# Mutating a minibinder against ureidoglycolate hydrolase

The target is ureidoglycolate hydrolase, possibly a single domain of it.

Target sequence: MSGPEPQIKLIRAENVTVDNFKPYGQLQQAQVDGKEFNDEDAALQLDRGTPRFYIMRLPQRGLSFSTITRHKQVTQCLGAINGEPWYMAVAPPDLSSSRPDVERLKVFRIPGDAFIKMEIGTWHAGPLFDQPHPVSFYNLELSDTNLVDHETYDFSRSDGVTYLIEKEA

Starting binder sequence: QIPFSFSELKSLDFDDDDDDDDEQQQKLFNNFQQRYVYYRRNNSSSGSSSSSDSKFERMQRLAFLLIRFQQNRDYDALEQFKRLLAQ

Co-folded model of the target and the binder:
């Protein structure tokens, strides 16, 4: 083991709601078929590139994170495809800063029958999960999001911190 | 509660024949992390500041090594985890 070990900080997950996710984006839950379009629907920004909508399979990496990422050109959407709950760490957007606001960093547990839209600039780490198998997600972004629109902040390198998620009560 | 002990974790020290045990290994890793979180919550709230507590230091080092393996697939960290656990 080379270099100093990072401090492990515990961060407790909260169950996501429409209201508590508002600083970070929009939570989308099932609606009755036939409900008219309104402002509760996710407002998307997709016109700064070619939309890409695909299924992203992720291996299990544990319930911890040491980096966090933001996208400035798209409102990325994510949701599990087979009903499994998952976690996302988020900090609110502030495009005037190159650092996440750790005082407003939160981890949400997201049910497997919902999706989230992240606002442009929302810092996020995940999807994270501890199911002992890969989990797949619907992922809406742009075709070049991960090439040209992927800003990363490294808590372990910059702050000596790694976050470990404590599951909700 | 998921049961946890160091003797249960020692059963993770080797899987040399078959990668199909990855699910069982990950379940045991999850059990360790849940137990570590419980220990941290209940022992740090007691006001203990002893960094010389060898059991506390062992738990913290085990957690660090497992996180490095899980996040980065750092197999050297996994081998150190196994070795430290066997002590």
């Amino acid at each position: 083991m080379s270099g100093p070990e990072p401090q492990i900080k515990l961060i407790r997950a909260e169950n996501v709601t429409v209201d508590n996710f508002k600083p970070y984006g929009q939570l989308q839950q099932a609606q009755v078929d036939g409900k008219e379009f309104n402002d509760e629907d996710a407002a998307l920004q997709l016109d700064r590139g070619t939309p890409r909508f695909y299924i992203m399979r992720l291996p299990q990496r544990g319930l911890s994170f040491s980096t966090i990422t933001r996208h400035k050109q798209v409102t990325q959407c994510l949701g599990a495809i087979n009903g499994e709950p998952w976690y996302m760490a988020v900090a609110p957007p502030d495009l005037s800063s190159s650092r996440p606001d750790v005082e407003r960093l939160k981890v949400f547990r997201i049910p497997g029958d919902a999706f989230i839209k992240m606002e442009i600039g929302t810092w996020h780490a995940g999807p994270l999960f501890d199911q002992p198998h890969p989990v797949s997600f619907y992922n809406l972004e742009l075709s070049d999001t991960n090439l040209v629109d992927h800003e990363t902040y490294d808590f372990s390198r910059s702050d000596g911190v790694t976050y470990l998620i404590e599951k909700e009560a | 509660q998921i049961p946890f002990s160091f003797s249960e974790l020692k059963s993770l020290d080797f899987d040399d024949d078959d990668d199909d045990d990855d699910e069982q290994q990950q379940k045991l890793f999850n059990n360790f992390q849940q137990r570590y979180v419980y220990y941290r919550r209940n022992n740090s709230s007691s006001g203990s500041s002893s960094s010389s507590d060898s059991k506390f230091e062992r738990m913290q080092r085990l957690a660090f090594l497992l996180i490095r393996f899980q996040q980065n697939r750092d197999y050297d960290a996994l081998e150190q985890f196994k070795r430290l656990l066997a002590q």

All structures here are models of the target and binder together, and every binding outcome is predicted from them rather than measured.

Step 1. The binder takes serine in place of Asn30, a helix 2 residue that hydrogen-bonds to the target's Gln60 and to the backbone of its Asp130. Predicted binding is much stronger than for the starting design. Ser30 keeps the Asp130 bond, though the Gln60 bond is absent in this model. Elsewhere, binder Gln26 gains a hydrogen bond to the backbone of target His133, and binder Tyr36 and Arg41 settle against target Ile8 and Leu10, respectively. A shorter polar side chain probably lets the helix sit closer. This variant becomes the reference, the design that further mutations are made on and compared with.

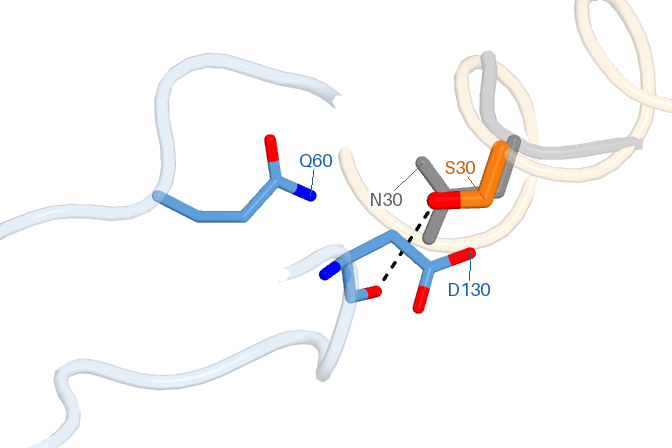
Serine in place of Asn30 near Gln60 and Asp130, with the old side chain gray, the new one orange and target residues blue. These views use one predicted model apiece and draw its polar contacts as dashes; only those that persist from model to model count as bonds in the text.

Step 2. Arginine goes in place of Tyr38, which lies on helix 2 without any lasting contact with the target. The variant scores below the reference and is set aside. Arg38 finds no partner either. Binder Gln34 gains contacts with target Lys167 and the Ile165 backbone, while binder Arg73 comes away from target Arg61. These mixed changes do not explain the decline.

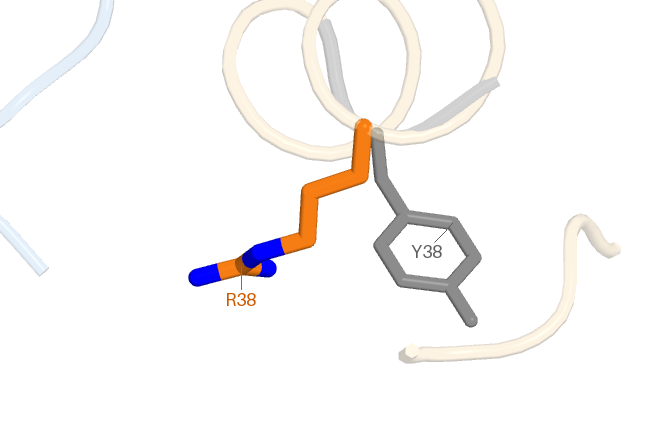
Arginine in place of Tyr38, with no target residue near enough to draw.

Step 3. Helix 2 receives arginine in place of Glu23 and methionine in place of Gln34. Glu23 rests on target Pro132, and Gln34 only grazes target Asp130 and Lys167. By the model, this variant is far less likely to bind, so it is dropped. Neither new residue holds a contact, binder Gln26 loses its bond to target His133, and binder Arg73 leaves target Arg61. A loosened grip on the Pro132 loop may be responsible, but the mutations cannot be judged separately.

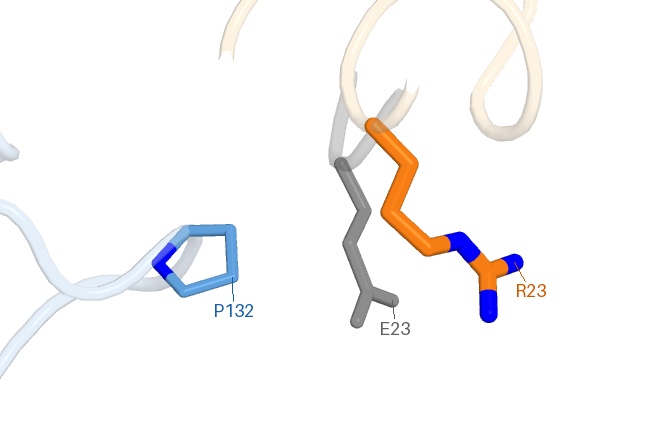
Arginine in place of Glu23, beside target Pro132.

Step 4. Arginine in place of Tyr38 returns, now with histidine in place of Phe64. Tyr38 has no regular target partner, while Phe64, on helix 3, lies against target Glu5 and Pro6. The pair is superior by the score. Arg38 still makes no lasting contact, but His64 keeps the old partners and adds target Ile8. Because Arg38 alone was unfavorable on the same reference, histidine is the likely source of the gain. Its smaller, polar ring may suit a spot bordered by both a glutamate and hydrophobic residues. Both mutations enter the reference.

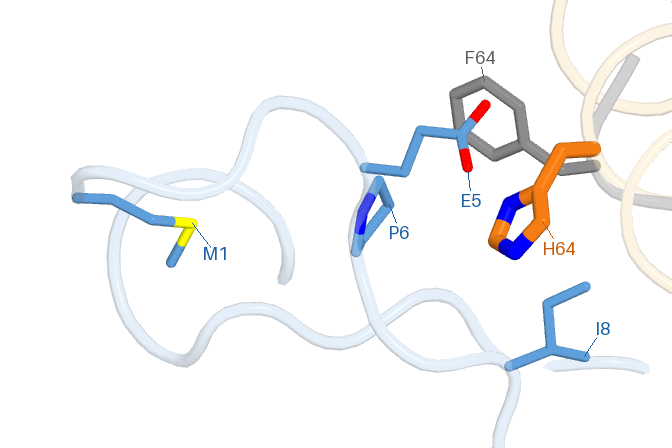
Histidine in place of Phe64, with target Met1, Glu5, Pro6 and Ile8.

Step 5. The mutation is alanine in place of Arg40, a helix 2 residue that hydrogen-bonds to the backbone of target Ile8 and leans on Leu10. Predicted binding is about the same, and the reference keeps its arginine. Ala40 loses the bond and only brushes Leu10. Arginine's contacts may be worth little more than the cost of immobilizing and partly desolvating a long, charged side chain. A visible hydrogen bond need not be an important one.

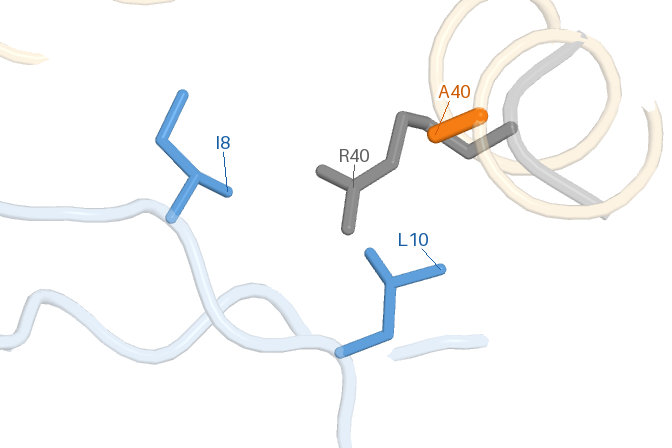
Alanine in place of Arg40, near target Ile8 and Leu10.

Step 6. This variant has isoleucine in place of Val37 and lysine in place of Arg40. On helix 2, Val37 nestles among target Leu10, Leu164 and Glu166, while Arg40 reaches Leu10 and the Ile8 backbone. The variant is inferior by the score and is not kept. Ile37 retains valine's partners, and Lys40 touches only Leu10. Farther along, binder Gln26 loses its bond to target His133, and Ser30 loses those it makes in the reference to target Gln60 and Asp130. Since position 40 tolerated alanine, isoleucine's extra bulk may be nudging the helix, though it was not tested alone.

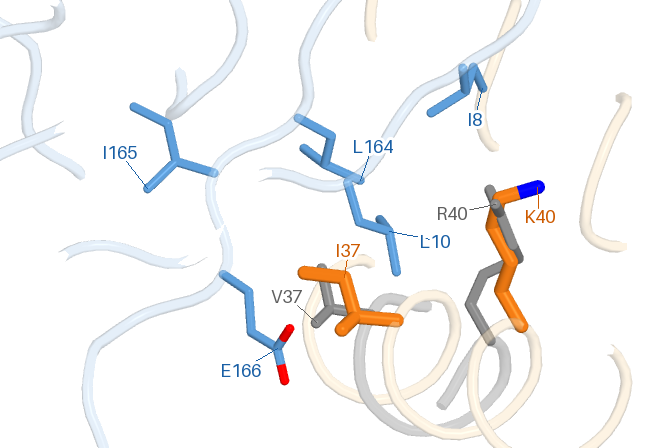
Isoleucine in place of Val37 and lysine in place of Arg40, with target Ile8, Leu10, Leu164 and Glu166.

Step 7. Helix 3 gets valine in place of Arg68 and phenylalanine in place of Gln71. Arg68 has no persistent contact, whereas Gln71 hydrogen-bonds to target Ser64, Ser66 and Thr162 and lies against Phe65. Predicted binding is far weaker, and the reference stands. The model cannot place this binder reliably, so its new contacts are unknown. Phenylalanine cannot replace an amide's bonds to a cluster of hydroxyl groups, which is a plausible cause, although Val68 may contribute.

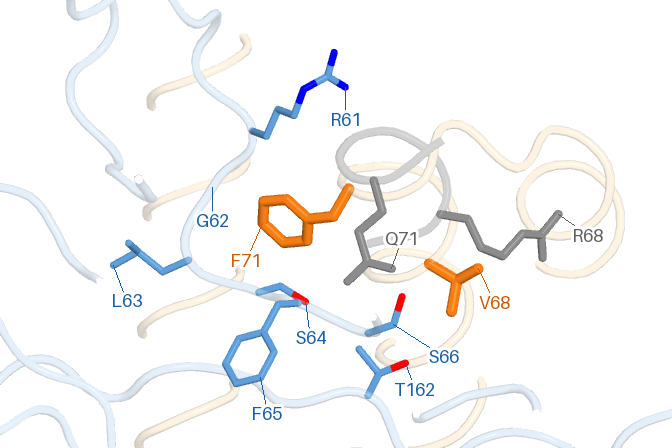
Phenylalanine in place of Gln71 and valine in place of Arg68, with target Ser64, Phe65, Ser66 and Thr162.

Step 8. Helix 2 takes leucine in place of Gln26 and arginine in place of Lys27. Both original residues touch target Pro132, and Gln26 also contacts Gln60 and bonds to the His133 backbone. By the model, the variant is more likely to bind. Leu26 gives up the hydrogen bond but stays against Gln60 and Pro132, Arg27 stays on Pro132, and binder Gln33 gains packing with target Leu164. Leucine may be a better cover for the nonpolar proline ring, but the credit belongs to the pair. Both are carried into the reference.

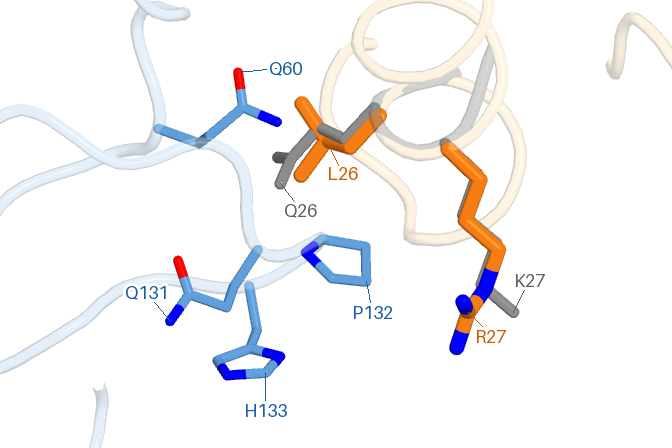
Leucine in place of Gln26 and arginine in place of Lys27, with target Gln60, Pro132 and His133.

Step 9. The mutations are leucine in place of Met59, on helix 3, and arginine in place of Gln80, on helix 4. Neither original residue is in regular contact with the target. The variant scores far below the reference and is discarded. No trustworthy binding position emerges, and interface contacts offer no explanation. One possibility is that the mutations disturb how the binder's own helices fit together.

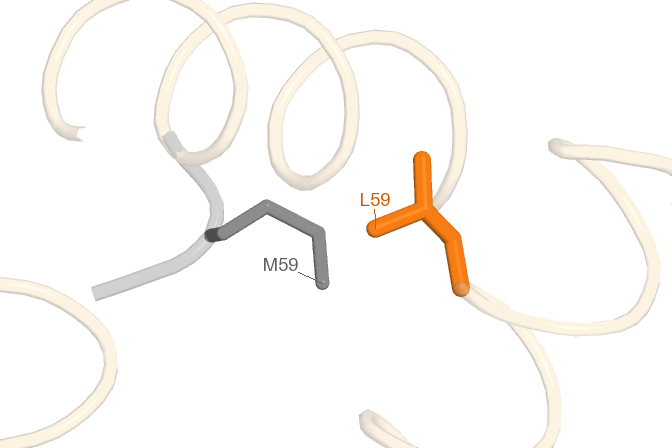
Leucine in place of Met59, overlaid on the reference pose, with no target residue close enough to show.

Step 10. Leucine goes in place of Gln33, which extends from helix 2 to hydrogen-bond with the backbone of target Leu63 and pack against Leu164. Predicted binding is much weaker, so glutamine stays. The modeled complex is too uncertain to read contacts from. Leucine might seem a natural neighbor for Leu164, but it cannot hydrogen-bond, and covering a polar backbone group without a partner is costly. As a lone mutation, this is good evidence that Gln33 matters.

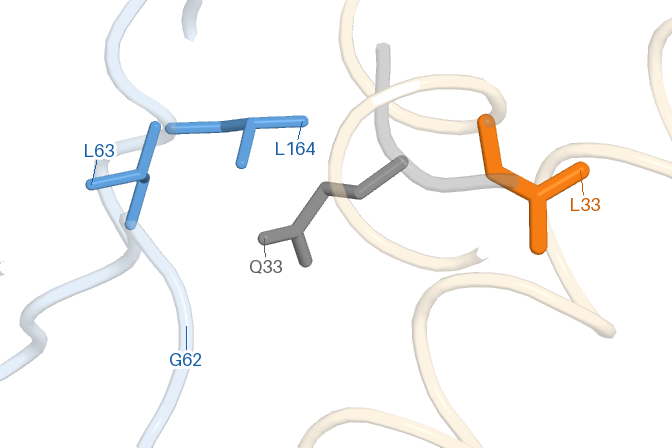
Leucine in place of Gln33, overlaid on the reference pose near target Gly62, Leu63 and Leu164.

Step 11. The binder receives histidine in place of Arg41 and tyrosine in place of Arg68. Arg41, on helix 2, forms a salt bridge with target Glu166 and rests on Leu10, despite the like charge of target Arg12 nearby. Arg68, on helix 3, just skims target Glu5. The variant is far inferior by the score and is left behind. Its placement on the target is unresolved. Histidine is shorter and mostly neutral, so it probably forfeits the salt bridge, but Tyr68 could share the blame.

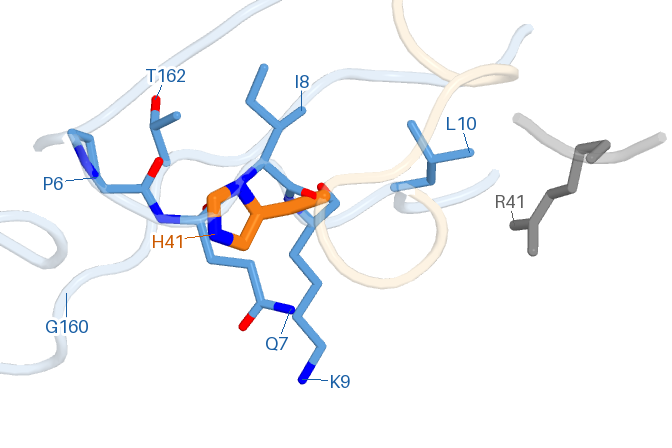
Histidine in place of Arg41, overlaid on the reference pose, with target residues including Ile8, Lys9 and Leu10.

Step 12. Helix 2 now carries histidine in place of Ser30 and phenylalanine in place of Tyr36. Ser30 bonds to target Gln60 and the Asp130 backbone, and Tyr36 lies across target Ile8 and Leu164. By the model, this binder is much less likely to bind, and the reference is unchanged. His30 holds no contact, Phe36 scarcely reaches Ile8, and binder Gln33 loses its bond to target Leu63. Crowding at position 30 would fit the earlier preference for serine over asparagine, although the missing tyrosine hydroxyl may also count.

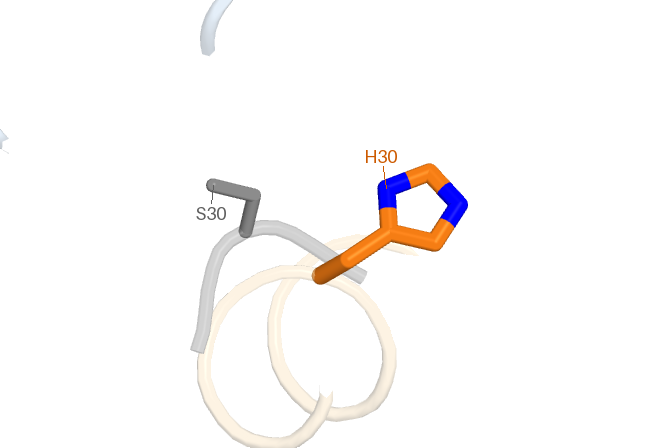
Histidine in place of Ser30, with the earlier binder overlaid on the new pose and no target residue within drawing range.

Step 13. Here the binder has alanine in place of Val37 and leucine in place of Ile67. Val37 sits among target Leu10, Leu164 and Glu166, and Ile67, on helix 3, presses against target Ile8 and Ser64. The pair scores well below the reference and is rejected. The model finds no dependable arrangement for the complex. Alanine probably leaves a gap, while leucine branches at a different carbon from isoleucine and may fit poorly. Either could account for the result.

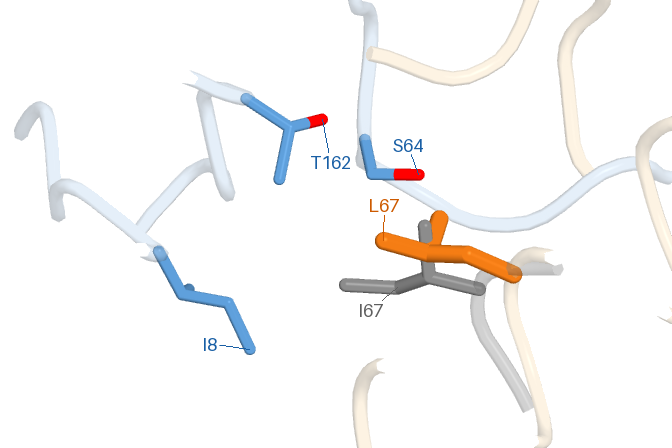
Leucine in place of Ile67, overlaid on the reference pose beside target Ile8, Ser64 and Thr162.

Step 14. Glutamate goes in place of Gln33, and alanine in place of Gln70. Gln33 contacts target Leu164 and the Leu63 backbone, while Gln70, on helix 3, packs against target Arg61 and bonds to it through its own backbone. Predicted binding falls sharply, and neither mutation is retained. No reliable pose is available to inspect. Glutamate has glutamine's shape but, when charged, cannot donate a hydrogen bond, which may be what the Leu63 backbone needs. Reduced packing at position 70 could add to the loss.

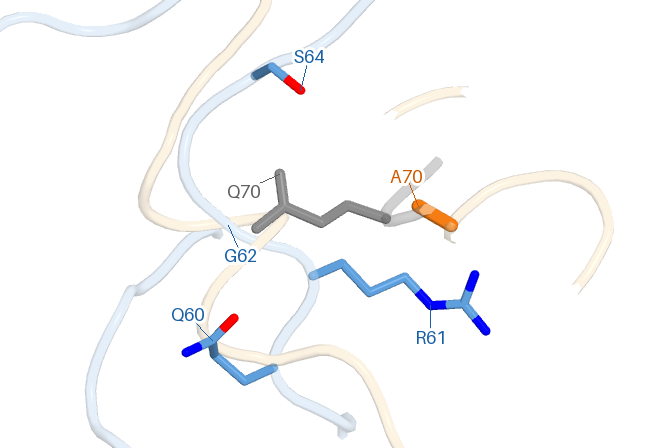
Alanine in place of Gln70, overlaid on the reference pose with target Gln60, Arg61, Gly62 and Ser64.

Step 15. This step puts methionine in place of Gln33, the partner of target Leu63 and Leu164, and aspartate in place of Ile67, the partner of target Ile8 and Ser64. By the score, the result is greatly inferior, so the reference holds. The binder's position is again uncertain. Methionine has roughly glutamine's reach without its amide, and aspartate would bring a charge against hydrophobic Ile8. Both are plausible liabilities, and this variant cannot separate them.

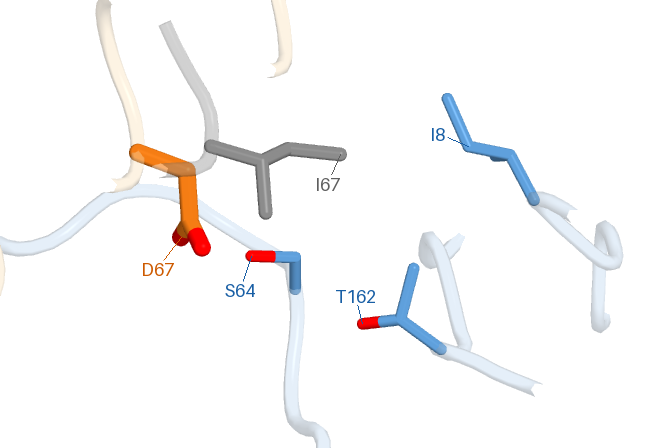
Aspartate in place of Ile67, overlaid on the reference pose near target Ile8, Ser64 and Thr162.

Step 16. The variant combines alanine in place of Leu26 with leucine in place of Ile67. Leu26 covers target Gln60 and Pro132, and Ile67 meets target Ile8 and Ser64. It scores far below the reference and goes no further. Ala26 keeps only Pro132, and Leu67 only Ile8. Binder Ser30 trades its bonds to target Gln60 and the Asp130 backbone for one to the Asp130 side chain, and binder Gln33 lets go of target Leu63. Thinner packing on both helices appears to shift the binder enough to break polar contacts between those sites.

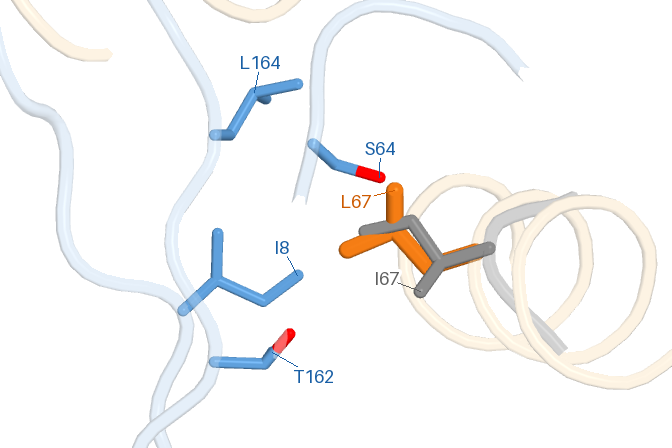
Leucine in place of Ile67, with target Ile8, Ser64, Thr162 and Leu164.

Step 17. The mutation is glutamate in place of Val37, whose target neighbors are Leu10, Leu164 and Glu166. The model makes this variant far less likely to bind, and valine remains. It yields no credible pose. Glutamate would put a negative charge between hydrophobic leucines and beside another acid, so desolvation and repulsion are both likely costs. Together with the isoleucine and alanine variants, this suggests a site that prefers a nonpolar group of about valine's size.

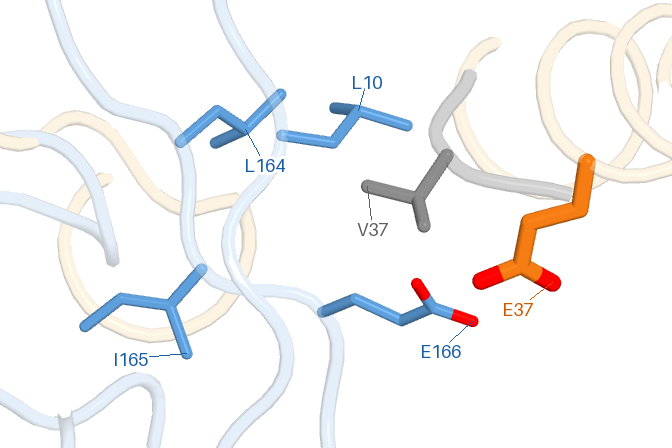
Glutamate in place of Val37, overlaid on the reference pose among target Leu10, Leu164, Ile165 and Glu166.

Step 18. Leucine in place of Gln33 appears again, with threonine in place of Ser52. Gln33 bonds to the target's Leu63 backbone and touches Leu164, while Ser52 lies in a binder loop with no consistent target contact. Predicted binding is far weaker, and the reference is retained. The complex cannot be modeled with confidence. Leu33 alone had the same effect, so it is probably sufficient, and Thr52 provides no evident rescue.

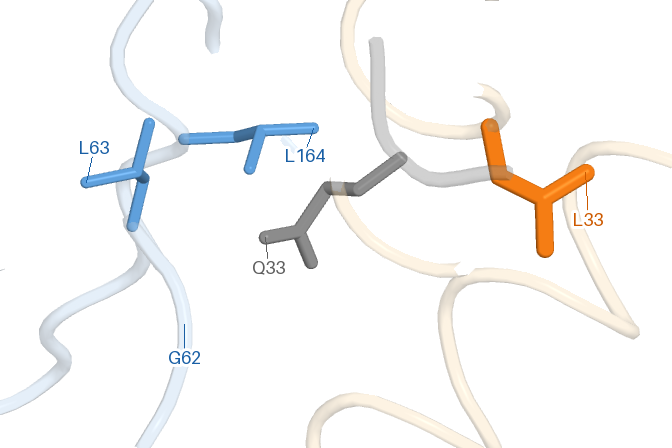
Leucine in place of Gln33, overlaid on the reference pose with target Gly62, Leu63 and Leu164.

The best design overall is the reference from step 8, carrying Leu26, Arg27, Ser30, Arg38 and His64. Its modeled interface is confident, and its predicted binding is much stronger than that of the starting design.

Final binder sequence: QIPFSFSELKSLDFDDDDDDDDEQQLRLFSNFQQRYVRYRRNNSSSGSSSSSDSKFERMQRLAHLLIRFQQNRDYDALEQFKRLLAQ

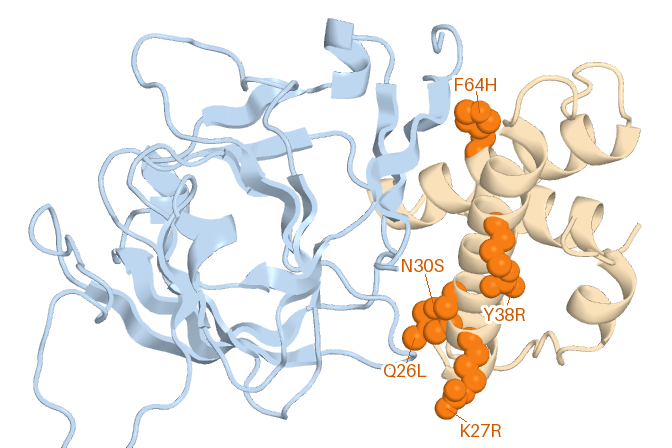
The whole final complex, with the target pale blue, the binder pale orange and side chains that differ from the start shown as orange spheres.

For this target, the predictions favor closely fitted hydrophobic packing on the strand residues Ile8, Leu10 and Leu164, supplied by binder Tyr36, Val37 and Ile67. On the target's loops, they favor a small polar serine at binder position 30 for Gln60 and Asp130, and glutamine at 33 for the Leu63 backbone. The evidence is most direct at positions 30, 33 and 37, where lone mutations change the outcome markedly.

Paired mutations lend more tentative support to the binder's Gln71 among the target's Ser64, Ser66 and Thr162 hydroxyls, Arg41 opposite target Glu166, and His64 near target Glu5 and Ile8. The same holds for Glu23, Leu26 and Arg27 around target Pro132. Arg40 appears dispensable, and Arg38 shows no benefit of its own.

The predictions argue against removing the amide at 33 or 71, adding bulk at 30, placing an acid at 37 or 67, and reshaping those two hydrophobic side chains. They also advise caution away from the interface, since mutating residues that do not touch the target can still weaken predicted binding.